Interviewer: What surface does this antibody Fv cover?

Designer: A mostly helical patch, plus the C-terminal tail, of a DUF771 domain-containing protein from Carnobacteriaceae. All structures and binding outcomes here are predicted rather than measured.

Interviewer: The target sequence is: MTEWVNMKWLMEQTGIKSHAAIKKRILEPHKDELCKFVRYPKKQGEPWQFSRVHMTDWLRNNVV

The starting heavy and light chains are: VH: EVQLVESGGGLVQPGRSLRLSCTTSGFTFSIRLISWFRQAPGKGLEWVGFILNLADEVTAEYAAFVKGRFTISRDDSRSIAYLQMTSLKPEDTAVYYCSRFEYFDPDKNYWGQGTLVTVSS VL: DILMTQTPLSLSVTPGQPASISCKSSQSLLRPDGIDRLYWYLQKPGQSPQLLIYEASDRFSGVPERFSGSGSGTDFTLKIRRVEAEDVGVYYCMQARQLPLTFGQGTKVEIK

Co-folded model of the target and the binder:
Amino acid sequence: MTEWVNMKWLMEQTGIKSHAAIKKRILEPHKDELCKFVRYPKKQGEPWQFSRVHMTDWLRNNVV
Amino acid sequence: EVQLVESGGGLVQPGRSLRLSCTTSGFTFSIRLISWFRQAPGKGLEWVGFILNLADEVTAEYAAFVKGRFTISRDDSRSIAYLQMTSLKPEDTAVYYCSRFEYFDPDKNYWGQGTLVTVSS
Amino acid sequence: DILMTQTPLSLSVTPGQPASISCKSSQSLLRPDGIDRLYWYLQKPGQSPQLLIYEASDRFSGVPERFSGSGSGTDFTLKIRRVEAEDVGVYYCMQARQLPLTFGQGTKVEIK
């Protein structure tokens, strides 16, 4: 069973406190790779969802 | 506003141990990645290792020359990272720096002022 | 390990003149996202290193516009359009494409 986490979790893991900053630094530049395990909102109000396992692995491999 | 301050350097004899501290302030309490670098007197810069706290798991990576002699640890409640050095050799003589160096938020990438470790008989 | 080679190792510059430092890596520093993991530091006399340029060409906050970085892949250049007295020190390139993080040997910049 895949555990999904939200933007609050991602902000906590990265220490980035701005939704806009996370989009600009992480979600937009890496969309081709991340879209395999991140659900990008298609409509206003649709939540961000991240596979916990795959997003954690991606963060570890991209911390530098 | 962002500060990293190293302490604990000094003169030690070969074979002895020393613990360095890196006290941090001015960025969010959640220090994710703290790196240690060193610079021998008159020489260039060398990466020692880093410690990462991510998804409730603390991990560390080390340069090959460390060979199990150094251990990086952290106390997040005090915003301090440590470099425990054992089996010290004269070639470990250097200024040791802690540094925040992360891809995710480069505007907070800074170095401390350094602390000198001298290993001599 | 990725070897980083800087040239020249020493540079003597008349104030107001340009300076250029080359950094070459033994492997490409480019990640699939199109971003080179190449960094430039200045270590002024008696000080710790300070970040000048990240990701090959982006100036760190507060760094004067006279500093610029360029290049991609394995060949990178730091340029100082008009050298000032406070620019003296040792310049290092560093790669963060892979561990271990590795530095060039440094380029000492002096005023003539």

How are residues named?

Designer: Numbering is sequential along each chain. Antibody residues are marked heavy or light; all others are the target's. Each step is compared with the baseline, the best design so far.

Interviewer: Do heavy Glu102Asp, heavy Tyr103Arg and light Arg31Lys together improve the fit?

Designer: No, predicted binding worsens. The new arginine keeps the backbone hydrogen bond with Val63 but loses the tyrosine's bonds to Arg25 and His30. Light Lys31 also drops a bond to Asn62, so no single mutation takes the blame.

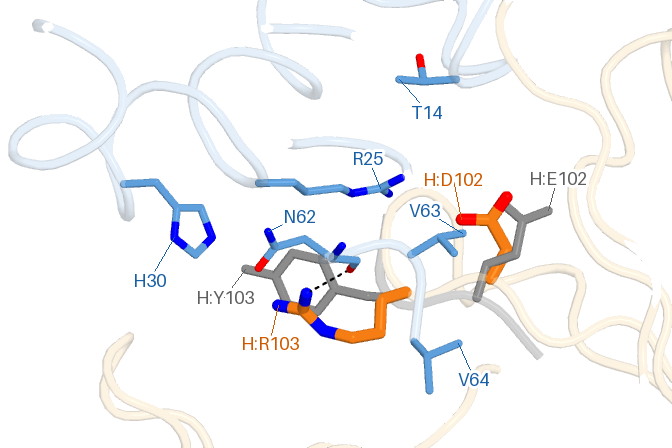
Heavy Tyr103Arg and Glu102Asp near Arg25, His30 and Val63, with old side chains gray, new ones orange and target residues blue. Only one of the repeated predictions is pictured each time, with dashes for its possible hydrogen bonds; some don't hold up in repeat predictions, and the text doesn't count them.

Interviewer: Tighter or looser binding after heavy Phe104Ala?

Designer: Much looser, in the prediction. The ring lies against Thr14, Ile26, Leu59, Asn62 and Val63. Alanine reaches only Ile16, probably leaving this largely hydrophobic pocket underfilled.

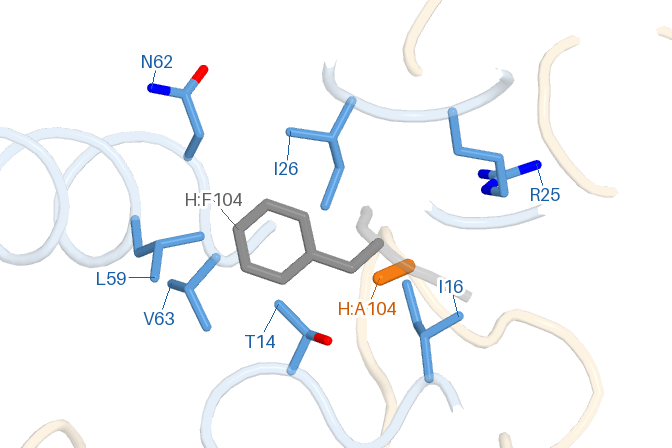
Heavy Phe104Ala among Thr14, Ile16, Ile26 and Leu59.

Interviewer: Does heavy Glu57Asp bind less or more avidly than the baseline?

Designer: About equally, as modelled. The shorter acid still forms the salt bridge with Arg60. The baseline keeps glutamate.

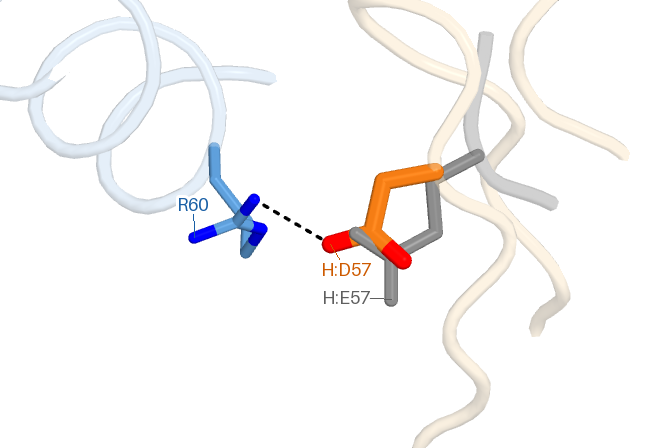
Heavy Glu57Asp beside Arg60.

Interviewer: Is heavy Phe104Ile predicted to strengthen or weaken binding?

Designer: Neither; predicted binding stays about the same. Isoleucine keeps Thr14 and Ile26 and trades the ring's other contacts for Trp58, suggesting that hydrophobic bulk matters more than aromaticity. Phenylalanine stays.

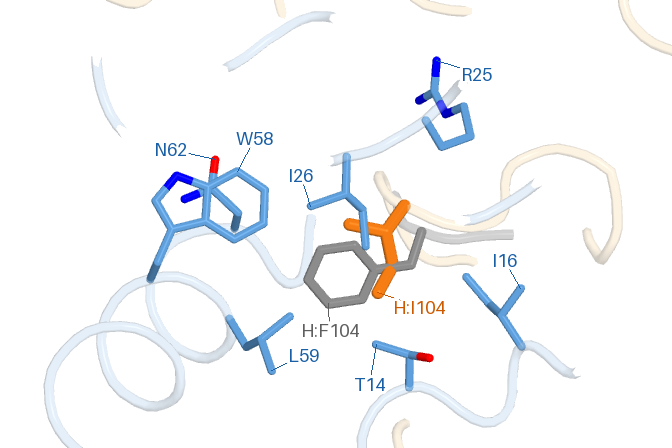
Heavy Phe104Ile among Thr14, Ile26 and Trp58.

Interviewer: Suppose heavy Ser30Lys, heavy Phe104Arg and light Arg31Leu were present. Would this be a poorer binder?

Designer: Yes, far poorer by prediction. Heavy Arg104 abandons the pocket, which probably suits a charge badly, and bonds to Arg25, His30 and Val64, while heavy Tyr103 loses Arg25. Light Leu31 cannot keep the Asn62 bond. Heavy position 30 makes no lasting contact either way.

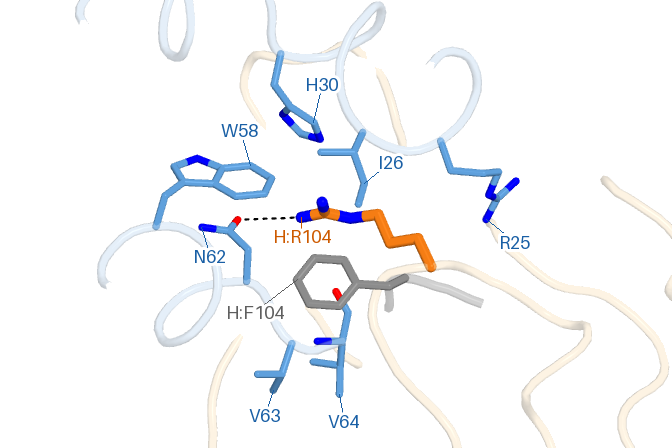
Heavy Phe104Arg with Arg25, His30 and Val64.

Interviewer: Does light Asp33Gly improve complementarity?

Designer: Yes, predicted binding improves, and this becomes the baseline. Aspartate rests against His30, whereas glycine only grazes Pro29 and His30. Light Pro32 now meets Glu33, and light Arg37 bonds to the Val64 backbone. Removing the side chain may let the loop settle better.

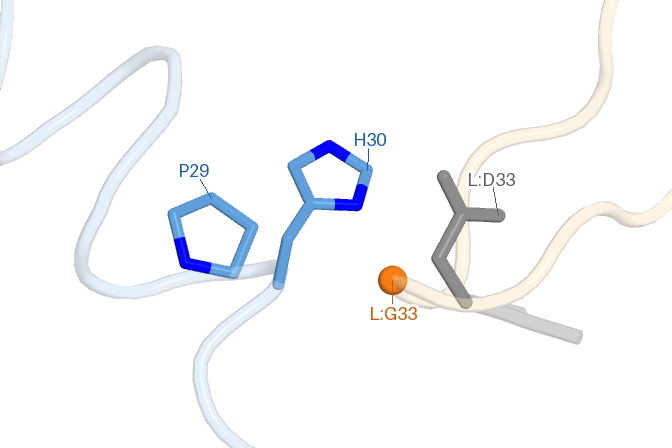
Light Asp33Gly beside Pro29 and His30.

Interviewer: Tighter or looser with heavy Ala55Tyr, heavy Tyr103Leu and light Arg37Tyr?

Designer: Far looser, as computed. The original residues hydrogen-bond to Gln13, Arg25, His30 and the tail. The variant cannot be placed reliably on the target, so there are no new contacts to explain the result.

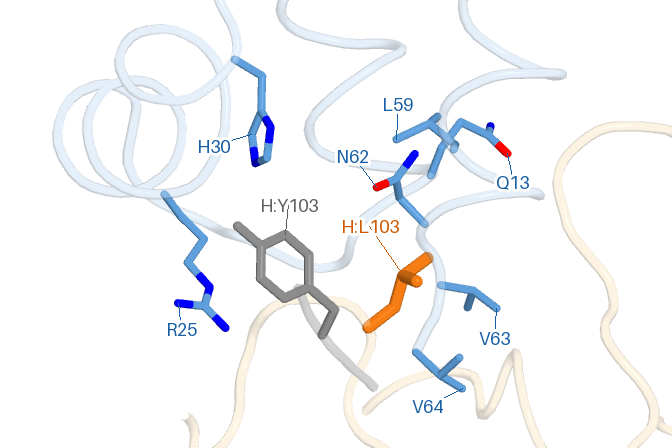
Heavy Tyr103Leu, laid onto the earlier design's pose, near Arg25, His30 and Val63.

Interviewer: Does light Arg37Phe bind less or more avidly?

Designer: Less avidly, the prediction says. Phenylalanine touches Val64 but cannot donate arginine's hydrogen bond to its backbone, and light Pro32 loses Glu33. The target's terminus seems to prefer a polar partner here.

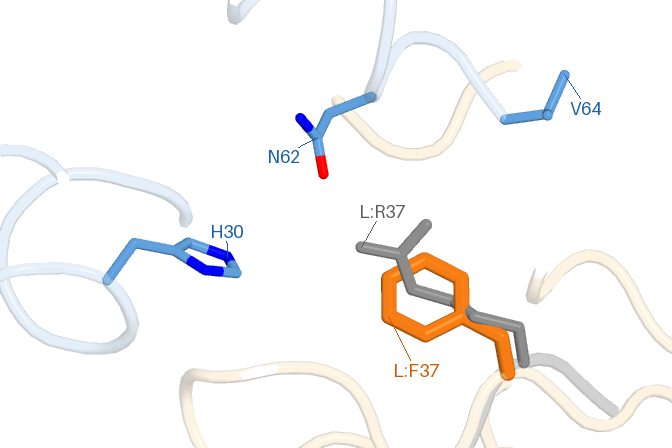
Light Arg37Phe near His30, Asn62 and Val64.

Interviewer: Should heavy Tyr103Thr strengthen or weaken binding?

Designer: It is predicted to weaken it greatly. Tyrosine spans Arg25, His30, Val63 and Val64; threonine merely touches Val63, apparently too short to bridge the site. A new salt bridge from heavy Asp105 to Arg25 does not compensate.

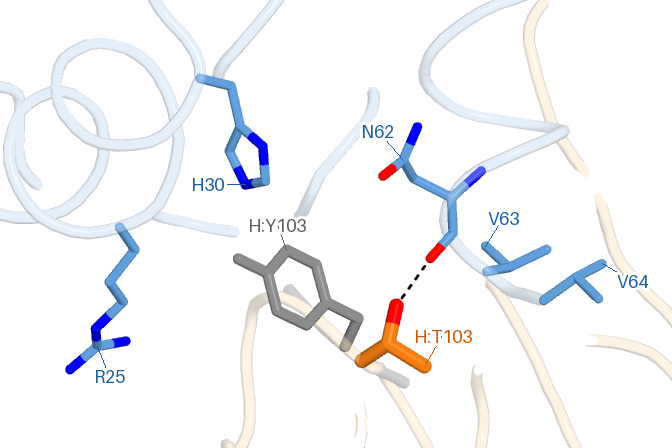
Heavy Tyr103Thr with Arg25, His30, Val63 and Val64.

Interviewer: Suppose it carried heavy Tyr103Phe, heavy Pro106Gly and light Pro32Ser. Would binding suffer?

Designer: Yes, predicted binding falls sharply. Lacking the hydroxyl, the ring loses the His30 bond and sits against Thr14, Leu59 and Val63. Glycine gives up proline's contact with Arg25 and may loosen the loop, while serine adds a bond to Glu33. The hydroxyl's own contribution is not isolated.

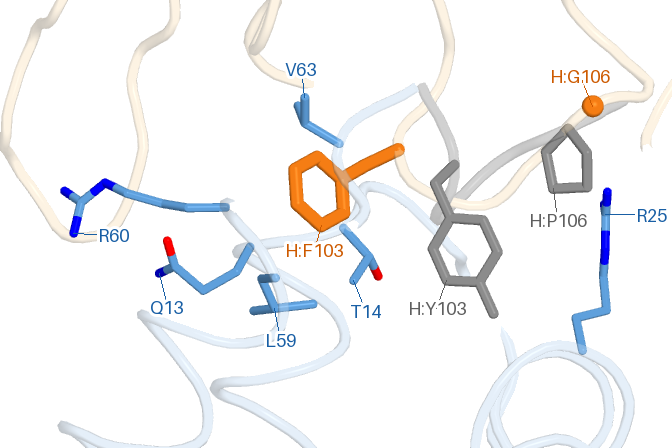
Heavy Tyr103Phe and Pro106Gly near Thr14, Arg25 and Val63, with the old binder laid onto the new pose.

Interviewer: Does heavy Leu54Gln improve the fit?

Designer: No, modelled binding worsens. Leucine nestles against Gln13, Leu59 and Arg60. Glutamine keeps Leu59 and bonds to Gln13, but loses Arg60, and heavy Ala55 loses its own Gln13 bond. Nonpolar packing seems more valuable here.

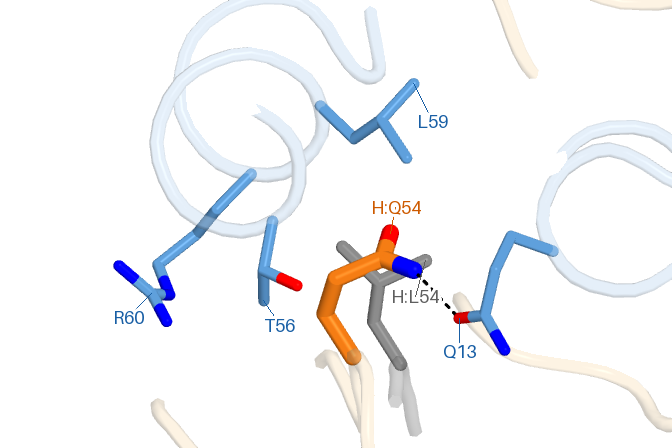
Heavy Leu54Gln among Gln13, Leu59 and Arg60.

Interviewer: Tighter or looser after heavy Phe29Asp, heavy Glu102Ile and light Ala96Leu?

Designer: Tighter, by prediction, and all three enter the baseline. Heavy position 102 still touches Val63 and light position 96 still touches Val64, but more hydrophobic side chains plausibly suit those valines better. Heavy position 29 has no stable contact before or after. Heavy Phe50 gains Val63, while heavy Phe101 loses Val64. The credit belongs to the set.

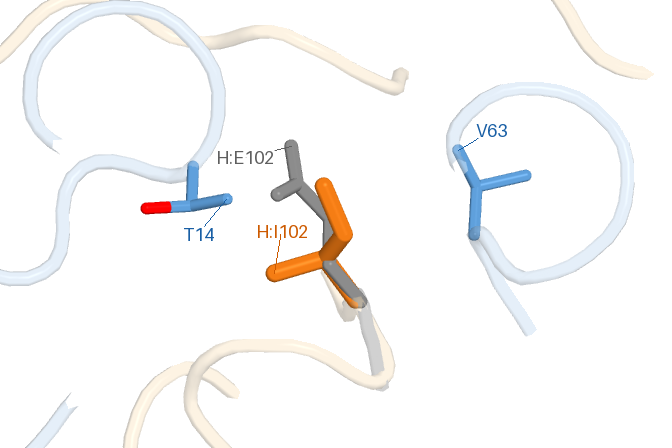
Heavy Glu102Ile near Thr14 and Val63.

Interviewer: Does light Gly33Asp bind less or more avidly?

Designer: Less avidly, as modelled. The restored aspartate hydrogen-bonds to His30, which glycine only brushes, but light Pro32 loses its His30 bond and light Arg31 its Asn61 bond. One added contact seems to cost its neighbours more.

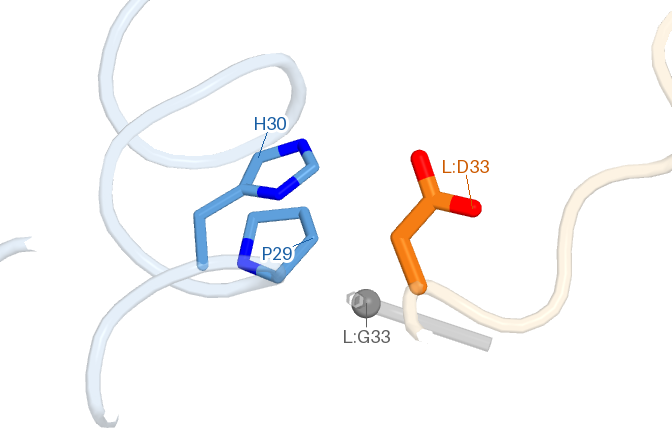
Light Gly33Asp beside Pro29 and His30.

Interviewer: Do heavy Arg32Asn, heavy Phe104Thr and light Glu55Ala strengthen or weaken binding?

Designer: They are predicted to weaken it severely. Asparagine loses the bonds to the Glu12 and Gln13 backbones, threonine reaches only Ile26 and Trp58, and alanine removes a salt bridge to Arg25. Heavy Asp105 and heavy Asp107 pair with Arg25 instead, without rescuing the combination.

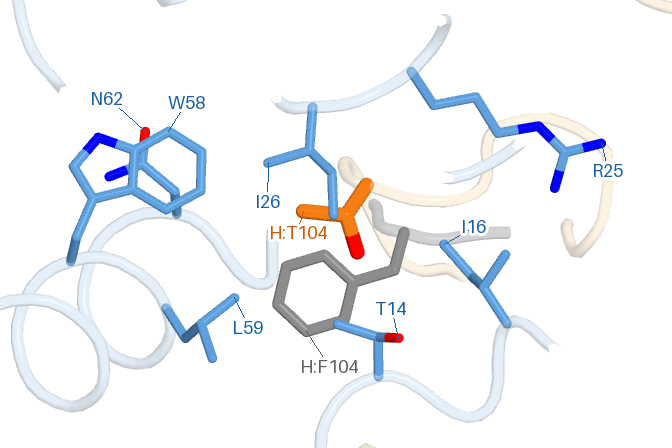
Heavy Phe104Thr among Thr14, Ile26, Trp58 and Leu59.

Interviewer: Suppose heavy Leu33Gly were present. Would the binder be poorer?

Designer: Yes, much poorer in the prediction. Leucine's contact with Val63 disappears, the binder shifts, and heavy Ile102 loses Val63 too. This modest-looking contact may brace the wider interface.

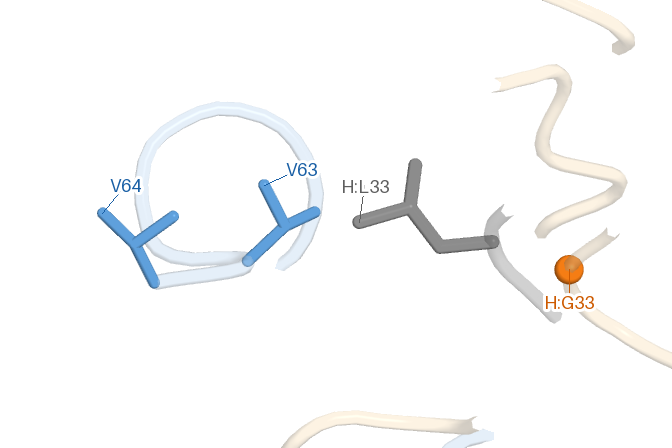
Heavy Leu33Gly near Val63 and Val64.

Interviewer: Does heavy Arg32Met improve complementarity?

Designer: No, computed binding worsens. Methionine touches Val63 but cannot replace arginine's hydrogen bonds to the Glu12 and Gln13 backbones, which probably secure this edge of the site.

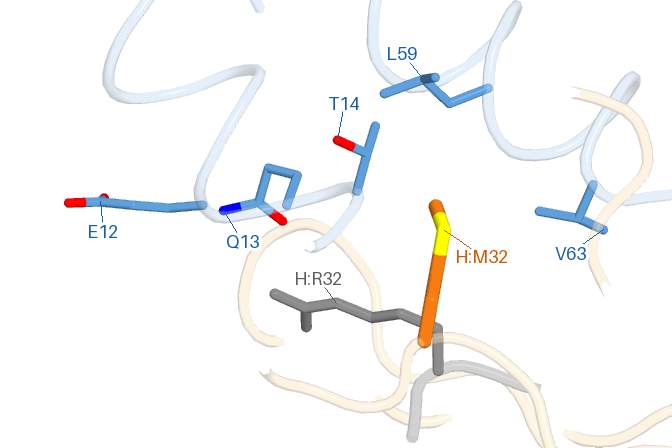
Heavy Arg32Met with Glu12, Gln13 and Val63.

Interviewer: Tighter or looser with heavy Leu33Trp, heavy Ala55Asn and light Pro32Asp?

Designer: Far looser, as predicted. Tryptophan adds Thr14 to its Val63 contact, and asparagine adds Trp9 and Arg52, yet heavy Arg32 and heavy Leu54 lose contacts with Gln13. The aspartate bonds to His30 but sits near the like-charged Glu33. Crowding and repulsion could both contribute.

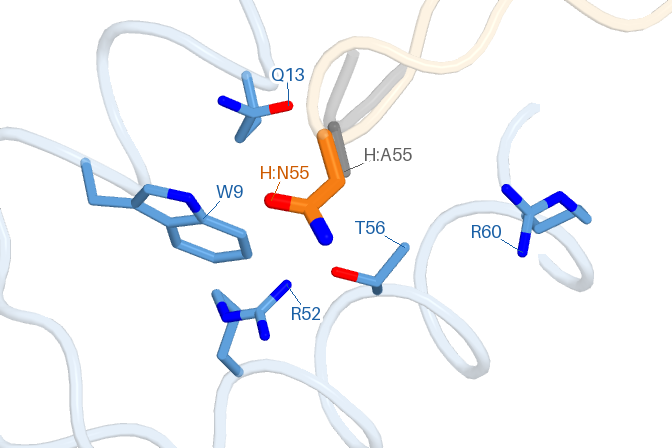
Heavy Ala55Asn among Trp9, Gln13, Arg52 and Thr56.

Interviewer: Which design is best overall?

Designer: The one carrying light Asp33Gly, heavy Phe29Asp, heavy Glu102Ile and light Ala96Leu. It is predicted to bind far better than the start, with a confidently modelled interface.

Its sequences are: VH: EVQLVESGGGLVQPGRSLRLSCTTSGFTDSIRLISWFRQAPGKGLEWVGFILNLADEVTAEYAAFVKGRFTISRDDSRSIAYLQMTSLKPEDTAVYYCSRFIYFDPDKNYWGQGTLVTVSS VL: DILMTQTPLSLSVTPGQPASISCKSSQSLLRPGGIDRLYWYLQKPGQSPQLLIYEASDRFSGVPERFSGSGSGTDFTLKIRRVEAEDVGVYYCMQLRQLPLTFGQGTKVEIK

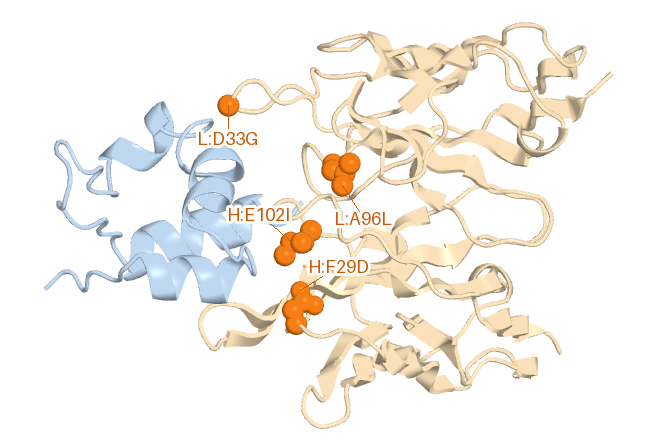
The final complex, with the target pale blue, the binder pale orange and side chains that differ from the start as orange spheres.

Interviewer: What does this target want from a binder?

Designer: The predictions favor a hydrophobic centre with polar anchors. Heavy Tyr103 bridges Arg25, His30 and the tail, while heavy position 104 needs nonpolar bulk, phenylalanine or isoleucine, against Thr14 and Ile26. Leucine suits heavy positions 33 and 54. Heavy Ile102 and light Leu96 appear to suit the terminal valines, though that evidence comes from a combined step.

Around them, the predictions favor heavy Arg32 and light Arg37 for bonding to the target's backbone, either acid at heavy position 57 facing Arg60, and glycine over aspartate at light position 33. They argue against small residues at the central positions and, less certainly, against charge at heavy position 104 or an acid beside Glu33. Extra contacts are best avoided when they displace these anchors.